Nanobody recognition of an AMP-dependent synthetase/ligase domain-containing protein

The surface covered by this nanobody combines an exposed strand edge, one face of a helix and the N-terminal tail of its target, an AMP-dependent synthetase/ligase domain-containing protein from Prosthecomicrobium hirschii. All structures and outcomes here are computed, and no affinity has been measured.

Target sequence: MAFVQSDLDALDAAMRGGVKSLRTADGKTIEYQSVSDYQRLRAMMLDDIAAASPARVSRSLVVGHDRG

Starting nanobody: QVQLVESGGGSVQAGGSLRLSCAASGSSLSDYGVGWFRQAPGKEREGVAALLPKYNLRYYANSVKGRFTVSLDNAKNTVYLQMNSLKPEDTALYYCAADRKQSSYALEPEDYAYWGQGTQVTVSA

In silico complex, binder last:
């Protein structure tokens, strides 16, 4: 499953709380070790989120359901 | 381009531990995402744990979080799955898999090009 916005929010909350792991929306746990690992994971999440958005918007989707 | 051979499976009582090994040849595993998968009779193959060396990230399925640990030994070109506090529901054929792409889909079997033949883990009550 690609990362979604709630995964990014969970990652940032974990970092603020000094926790080196997060639980994703699809039920996985991801562990990172350093600030640089956190930054690389965050970039991966942003890429996934960006790749999903244009397809969903261009299809005039019904709320809370469809993916492109 | 990479060949994978699993070992370390066996029978153990609930609460026990096993360490699975995935030895690779042909290429260095430091260039690959490596995942552990399992399939019990009548079930779909599911991702258990994965290691993405490029990102220094470890992924775990919720069902094994806190009990299983994935690691890489670069000198031996081997990935390990340490399985602690084993439960009967962990009984399955365990596979390791590798792919050059290291992505957010690390626990999805479709993301992996190279597979081992599997090693059986049986956990009795």
């Amino acid at each position: 499953m690609a990362f979604v916005q709630s995964d990014l929010d969970a990652l940032d909350a974990a970092m603020r709380g000094g926790v080196k792991s997060l639980r994703t929306a699809d039920g996985k746990t991801i562990e990172y070790q350093s600030v640089s690992d956190y930054q690389r994971l965050r970039a991966m999440m942003l890429d996934d989120i960006a790749a999903a958005s244009p397809a969903r918007v261009s299809r005039s989707l019904v709320v809370g359901h469809d993916r492109g | 381009q990479v060949q994978l051979v699993e070992s370390g499976g066996g029978s153990v009582q609930a609460g026990g531990s096993l360490r699975l090994s995935c030895a690779a040849s042909g290429s260095s595993l430091s260039d690959y995402g490596v995942g552990w998968f399992r399939q019990a009779p009548g079930k779909e193959r599911e991702g258990v744990a994965a290691l993405l060396p490029k990102y220094n990230l470890r992924y775990y399925a919720n069902s094994v979080k806190g009990r299983f640990t994935v690691s890489l030994d670069n000198a031996k070109n081997t990935v390990y799955l340490q399985m602690n506090s084993l439960k009967p529901e962990d009984t399955a054929l365990y596979y390791c898999a590798a792919d050059r792409k290291q992505s957010s889909y690390a626990l999805e079997p479709e993301d992996y090009a190279y597979w081992g033949q599997g090693t059986q883990v049986t956990v009795s009550a």

Numbering is sequential along each chain, not by an antibody scheme. Swaps always refer to the binder, and each candidate is compared with the baseline, the best design so far. Initially, binder CDR2 and the adjoining framework follow the target strand from Gly27 to Glu31 and reach the helix at Asp37, Arg40, Leu41 and Met44. CDR3 covers target Met1 to Phe3, Lys28 and Asp48.

1. The candidate p.Tyr55Trp/p.Leu57Gln/p.Tyr59Phe/p.Glu108Asn is predicted to be severely damaging. No reliable binding pose emerges. In the baseline, binder Leu57 rests against target Ile30, Tyr32 and Leu41, so a polar glutamine there may be costly, but the four swaps cannot be judged separately.

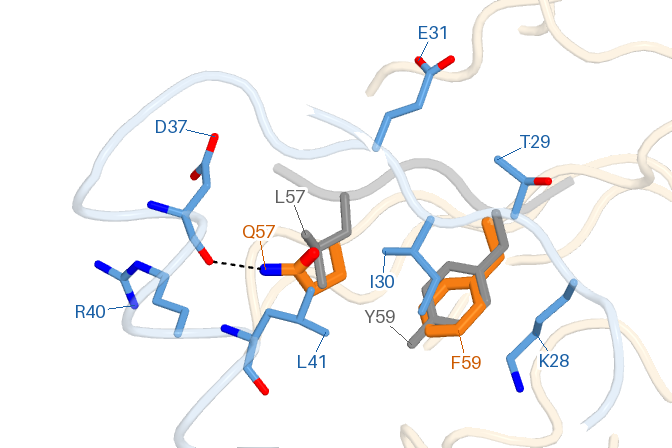
The swaps p.Tyr59Phe/p.Leu57Gln beside target Lys28 to Glu31, Asp37, Arg40 and Leu41, with old side chains gray, new ones orange and target residues blue. Dashes in these pictures mark polar contacts in a single prediction; the description keeps to bonds found in a majority of the models.

2. With p.Tyr55Asn/p.Asp111Asn, predicted affinity decreases sharply. In CDR2, Tyr55 lies against target Arg40 and Met44, whereas the smaller asparagine only grazes the helix. Binder Ser104 also loses its hydrogen bond to target Asp48. Position 111 makes no lasting contact in either form.

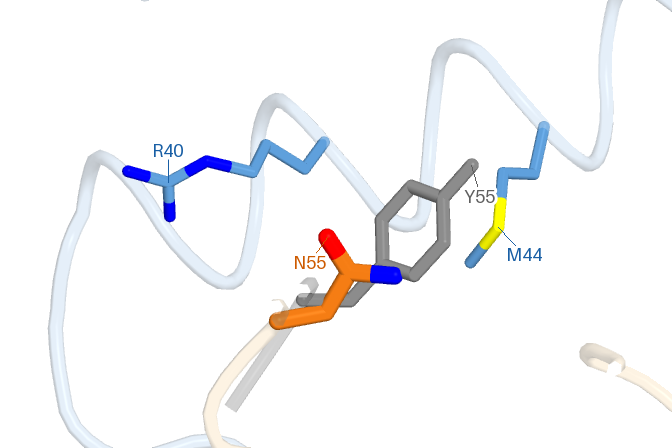
The swap p.Tyr55Asn with target Arg40 and Met44.

3. The CDR3 swap p.Leu107Tyr is computed to be strongly unfavorable. Both side chains lie against target Lys28. Binder Asn62 gains contacts with target Arg23 and Gly27, while binder Glu108 loses its hydrogen bond to the target's Met1 backbone. These mixed changes do not clearly explain so large a decline.

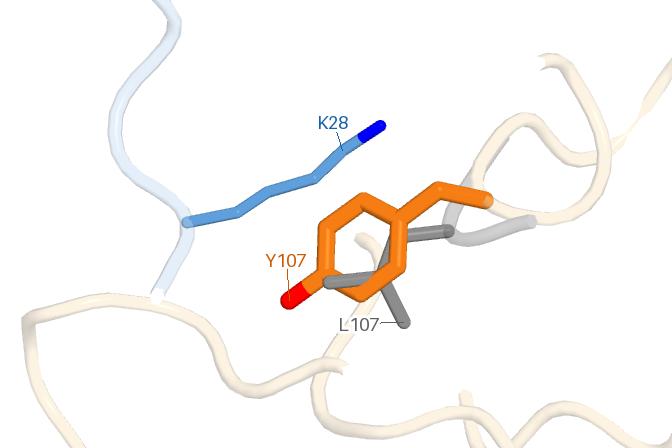
The swap p.Leu107Tyr with target Lys28.

4. For p.Tyr55Asn/p.Leu107Phe, predicted affinity increases. Asn55 now hydrogen-bonds to target Arg40, and Phe107 keeps the contact with target Lys28, whose hydrocarbon stem can suit a nonpolar ring. Binder Asn62 engages target Gly27 and Lys28 more closely, although the Ser104 bond to target Asp48 disappears. Since Asn55 also occurs in candidate 2, its value may depend on the accompanying swap. This pair forms the new baseline.

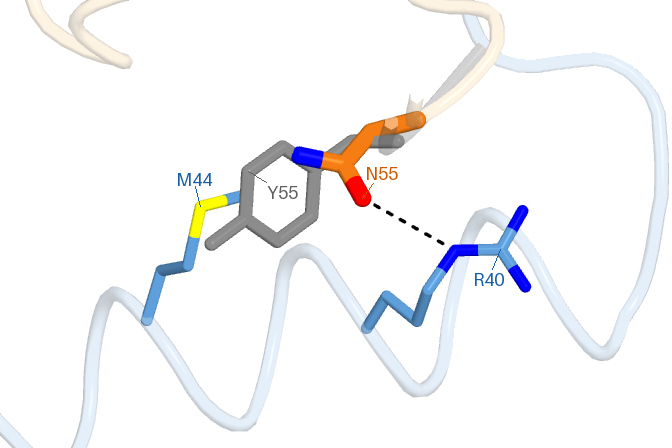
The swap p.Tyr55Asn with target Arg40 and Met44.

5. The combination p.Ser28Leu/p.Tyr105Glu/p.Glu108Arg/p.Asp111Asn is computed to be favorable. Glu105 gives up the tyrosine's contacts with target Phe3, Lys28 and Asp48, but stays against Met1 and Ala2 and hydrogen-bonds to the Ala2 backbone. Arg108 only brushes target Met1, losing the glutamate's hydrogen bond, and binder positions 28 and 111 have no steady contact. Binder Asn55 trades its bond to target Arg40 for packing. A carboxylate suits exposed backbone NH groups, which may help Glu105, though no swap is isolated. All four carry forward.

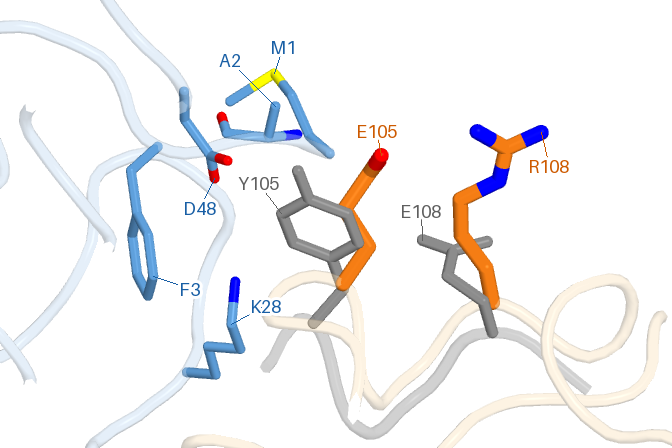
The swaps p.Tyr105Glu/p.Glu108Arg with target Met1, Ala2, Phe3, Lys28 and Asp48.

6. The swap p.Gln102Glu is predicted to be advantageous. Either side chain at this CDR3 position makes only glancing contact with target Met44, and binder Asn55 ceases to pack against target Arg40. The contacts do not account for the gain. Glu102 joins the baseline.

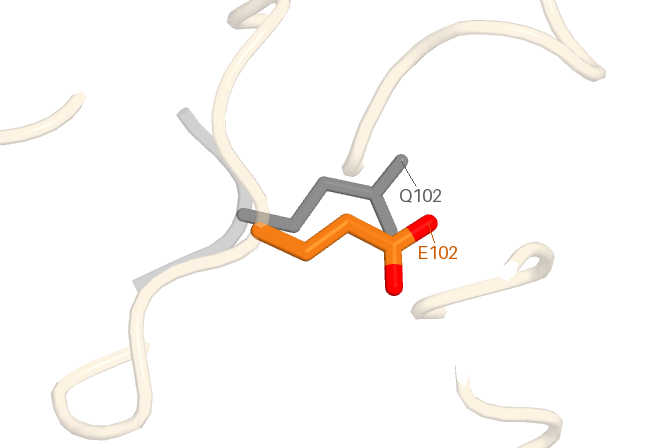
The swap p.Gln102Glu, with no target residue near enough to be drawn.

7. Predicted affinity decreases steeply with p.Leu52Phe/p.Asn55Gln/p.Asn56Ser/p.Arg58Lys. In this altered CDR2, Phe52 has no steady contact, Gln55 reaches target Arg40, and Lys58 preserves the main-chain bond to target Glu31. Ser56, however, loses the asparagine's hydrogen bond to target Asp37, a plausible contributor to the decline. Binder Glu105 also loses its bond to the target's Ala2 backbone.

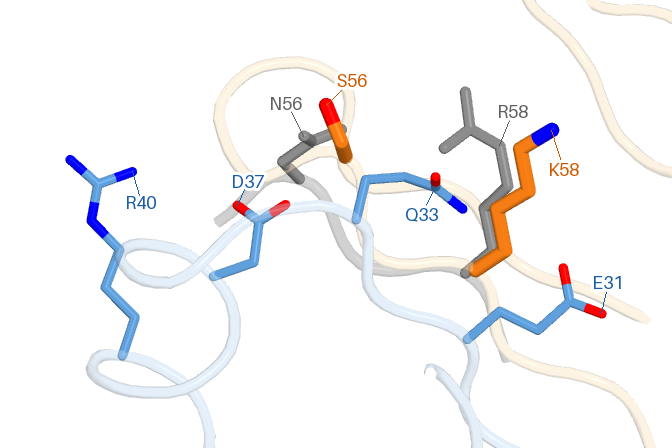
The swaps p.Asn56Ser/p.Arg58Lys with target Glu31, Gln33, Asp37 and Arg40.

8. The pair p.Asn55Asp/p.Ser103Ile is computed to be highly unfavorable. Asp55 skims the helix as asparagine does, but brings a negative charge near target Asp37 as well as Arg40. Ile103 loses the serine's faint contact with target Met44, and binder Glu105 lets go of target Ala2. Charge repulsion or a displaced CDR3 could be responsible.

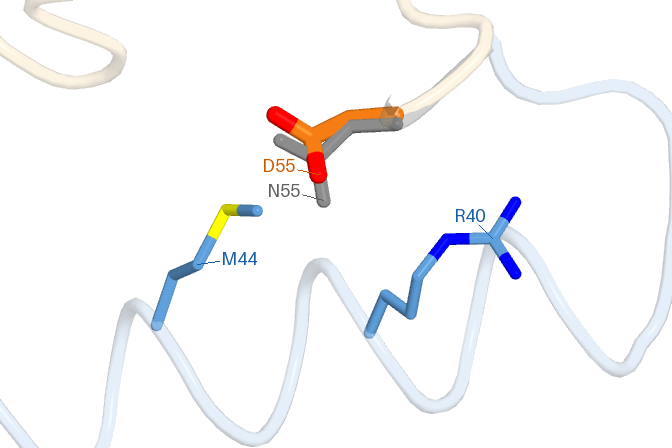
The swap p.Asn55Asp with target Arg40 and Met44.

9. The candidate p.Leu57Ile/p.Ser104Glu is predicted to be very damaging. The complex cannot be modelled with confidence. Isoleucine changes the branching of the side chain that meets target Ile30, Tyr32 and Leu41. Glutamate replaces a serine that, in the present baseline, hydrogen-bonds to target Asp48, so it may set two carboxylates against each other.

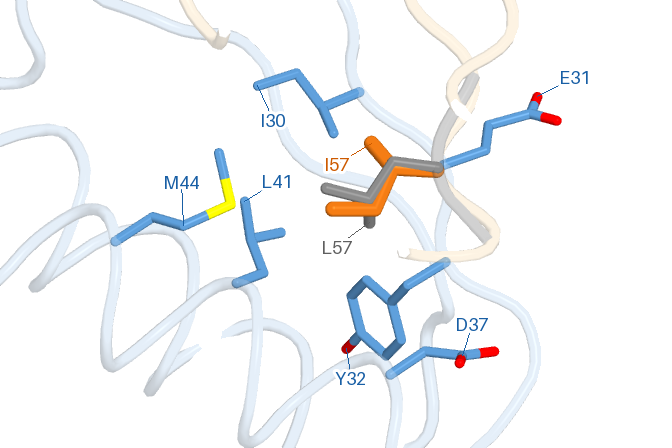
The swap p.Leu57Ile with target Ile30, Glu31, Tyr32, Asp37, Leu41 and Met44.

10. With p.Tyr59Pro/p.Glu102Asp, predicted affinity decreases greatly. No dependable pose remains. Tyr59 covers target Lys28 and Ile30 and sits between binder residues 58 and 60, whose backbones pair with the target strand. Proline removes the aromatic ring and may distort that pairing. The effect of shortening residue 102 is unresolved.

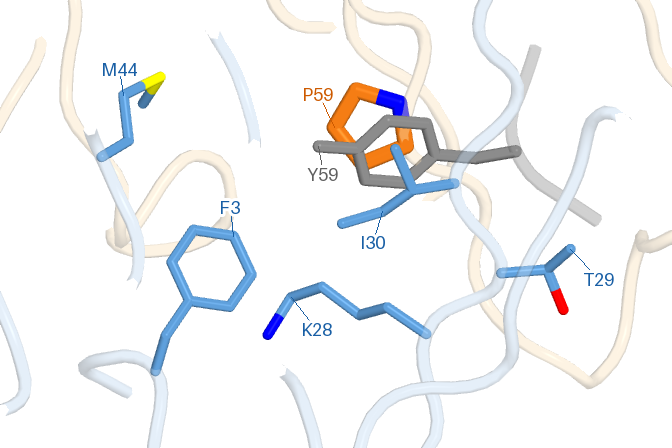
The swap p.Tyr59Pro with target Phe3, Lys28, Thr29, Ile30 and Met44.

11. On its own, p.Asn56Ser is computed to be strongly unfavorable. The hydrogen bond and packing with target Asp37 give way to fleeting contacts, and binder Asn62 loses its hold on target Lys28 and Thr29. New packing by binder Tyr59 and Glu102 does not compensate. Serine is probably too short to replace the amide, so this swap could also explain much of the loss in candidate 7.

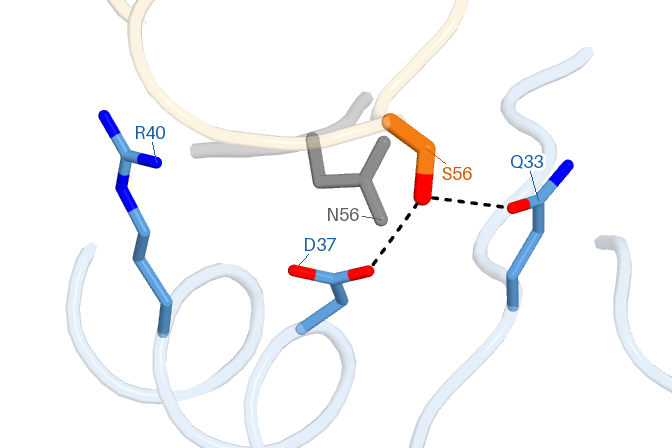
The swap p.Asn56Ser with target Gln33, Asp37 and Arg40.

12. The set p.Arg58His/p.Tyr59Ser/p.Ser103Ile/p.Ser104Ile is predicted to be severely damaging. The binder's placement becomes uncertain. Ser59 lacks the ring that covers target Lys28 and Ile30, and Ile104 has no hydroxyl to offer target Asp48. Either loss could matter, as could the other two swaps.

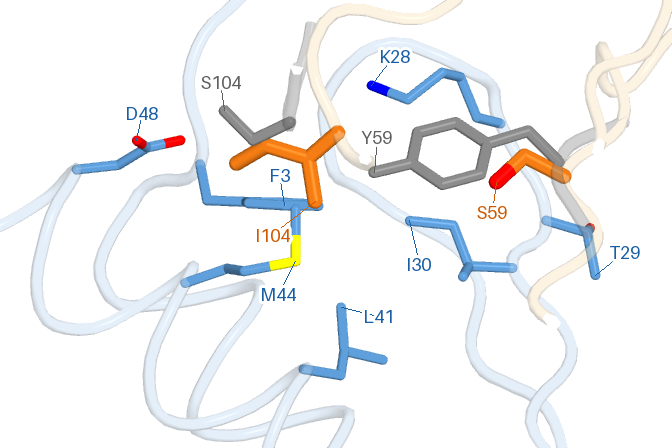
The swaps p.Ser104Ile/p.Tyr59Ser, laid onto the baseline's pose, with target Phe3, Lys28 to Ile30, Leu41, Met44 and Asp48.

13. Predicted affinity decreases markedly with p.Ser103Gly. Both residues merely brush target Met44, and binder Asn62 loses its bond to the target's Thr29 backbone. Local contacts explain little here. Serine may help hold CDR3 in shape, a role that flexible glycine would fill poorly.

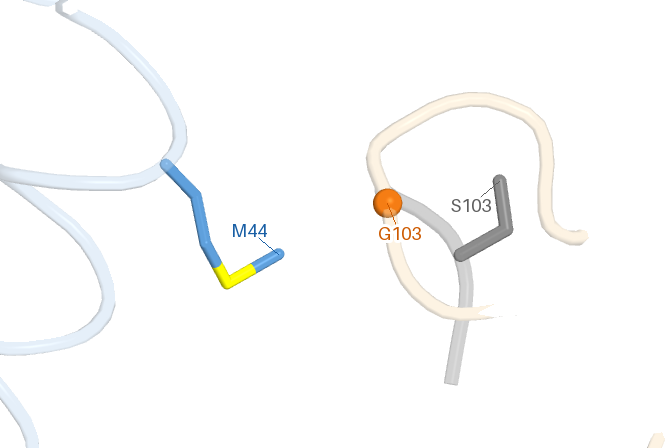
The swap p.Ser103Gly with target Met44.

14. The pair p.Asn56Tyr/p.Ser104His is computed to be highly unfavorable. It yields no trustworthy pose. Two small hydrogen-bond donors, facing target Asp37 and Asp48 respectively, are replaced by rings. The new side chains can also donate hydrogen bonds, but may be too bulky to do so from these positions.

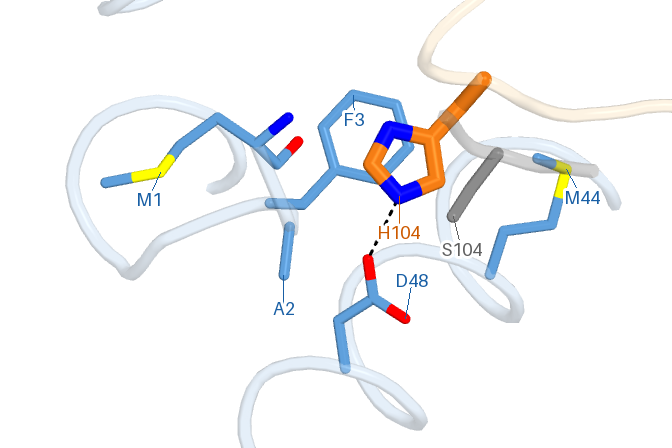
The swap p.Ser104His with target Met1, Ala2, Phe3, Met44 and Asp48.

15. For p.Leu57Met/p.Phe107Met, predicted affinity decreases by a wide margin. Met57 keeps target Leu41 but leaves Ile30 and Tyr32 for Arg40 and Met44, while Met107 makes only slight contact with target Lys28. Binder Tyr59 gains packing on target Phe3. Both swaps preserve nonpolar character, which suggests that shape matters at one or both sites.

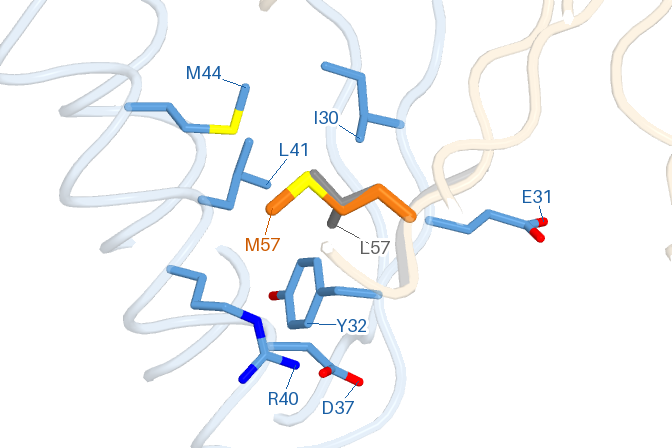
The swap p.Leu57Met with target Ile30, Glu31, Tyr32, Asp37, Arg40, Leu41 and Met44.

16. The candidate p.Leu57Tyr/p.Tyr59Val is predicted to be very damaging. Tyr57 exchanges target Tyr32 for Met44, and Val59 still reaches target Lys28 and Ile30. Binder Asn62, however, loses its packing on target Gly27 and Lys28 and its bond to the Thr29 backbone. Redistributing bulk along CDR2 may loosen the fit farther along the strand.

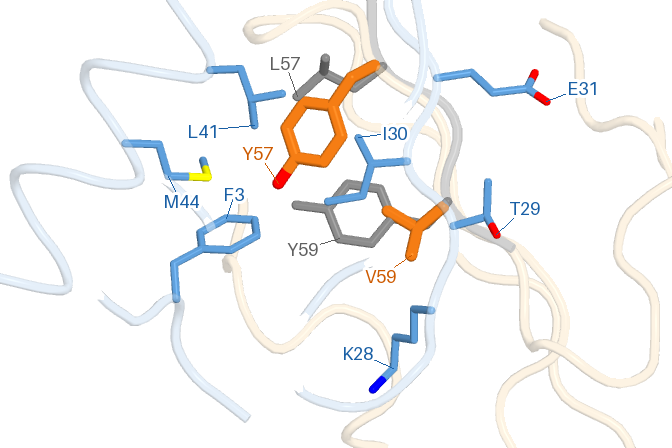
The swaps p.Leu57Tyr/p.Tyr59Val with target Phe3, Lys28 to Glu31, Leu41 and Met44.

17. With p.Asn55Gln/p.Asn56Tyr, predicted affinity decreases sharply. Gln55 settles against target Met44 and Tyr56 against Asp37 and Arg40, but the hydrogen bond to Asp37 is gone. Together with candidate 11, this suggests that the bond is worth more than added packing, although Gln55 may share the responsibility.

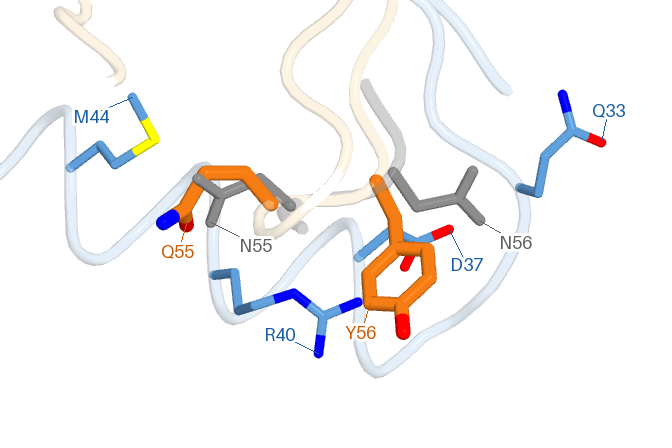
The swaps p.Asn56Tyr/p.Asn55Gln with target Gln33, Asp37, Arg40 and Met44.

The best design overall is candidate 6, which carries p.Ser28Leu/p.Tyr55Asn/p.Gln102Glu/p.Tyr105Glu/p.Leu107Phe/p.Glu108Arg/p.Asp111Asn. Its predicted affinity is far above that of the starting nanobody, and its interface is modelled with confidence.

Final nanobody: QVQLVESGGGSVQAGGSLRLSCAASGSLLSDYGVGWFRQAPGKEREGVAALLPKNNLRYYANSVKGRFTVSLDNAKNTVYLQMNSLKPEDTALYYCAADRKESSEAFRPENYAYWGQGTQVTVSA

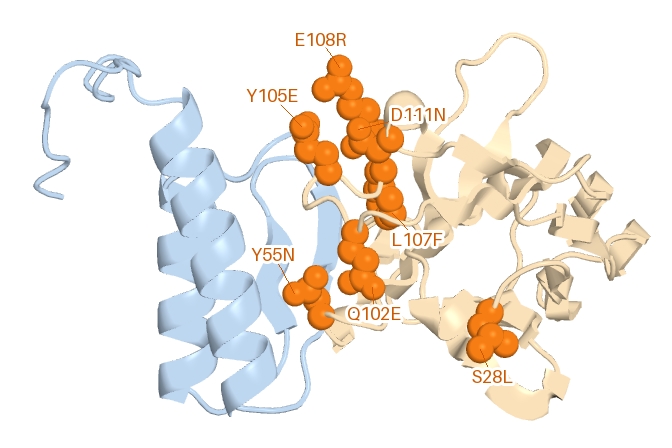
The final complex, with the target pale blue, the binder pale orange and side chains that differ from the start as orange spheres.

Against this target, the predictions favor a binder that pairs with the exposed strand. The backbones of binder Arg58, Tyr60 and Asn62 bond to target Glu31, Thr29 and Gly27, supported by further Asn62 bonds to Thr29 and a salt bridge from binder Lys65 to Glu31. Beside this pairing, they favor an amide at binder position 56 for target Asp37, leucine at 57 for Ile30, Tyr32 and Leu41, and tyrosine at 59 over Lys28 and Ile30.

In CDR3, the favored arrangement has serine at 103, a small hydroxyl at 104 for target Asp48, glutamates at 102 and 105, the latter bonding to the target's N-terminal backbone, and phenylalanine at 107 against target Lys28. The evidence is firmest for positions 56, 102 and 103 and against tyrosine at 107, because these swaps occur alone. The predictions discourage shortening Asn56 or placing glycine at 103 and, less directly, reshaping Leu57, removing the ring at 59, or putting bulk or negative charge at 104.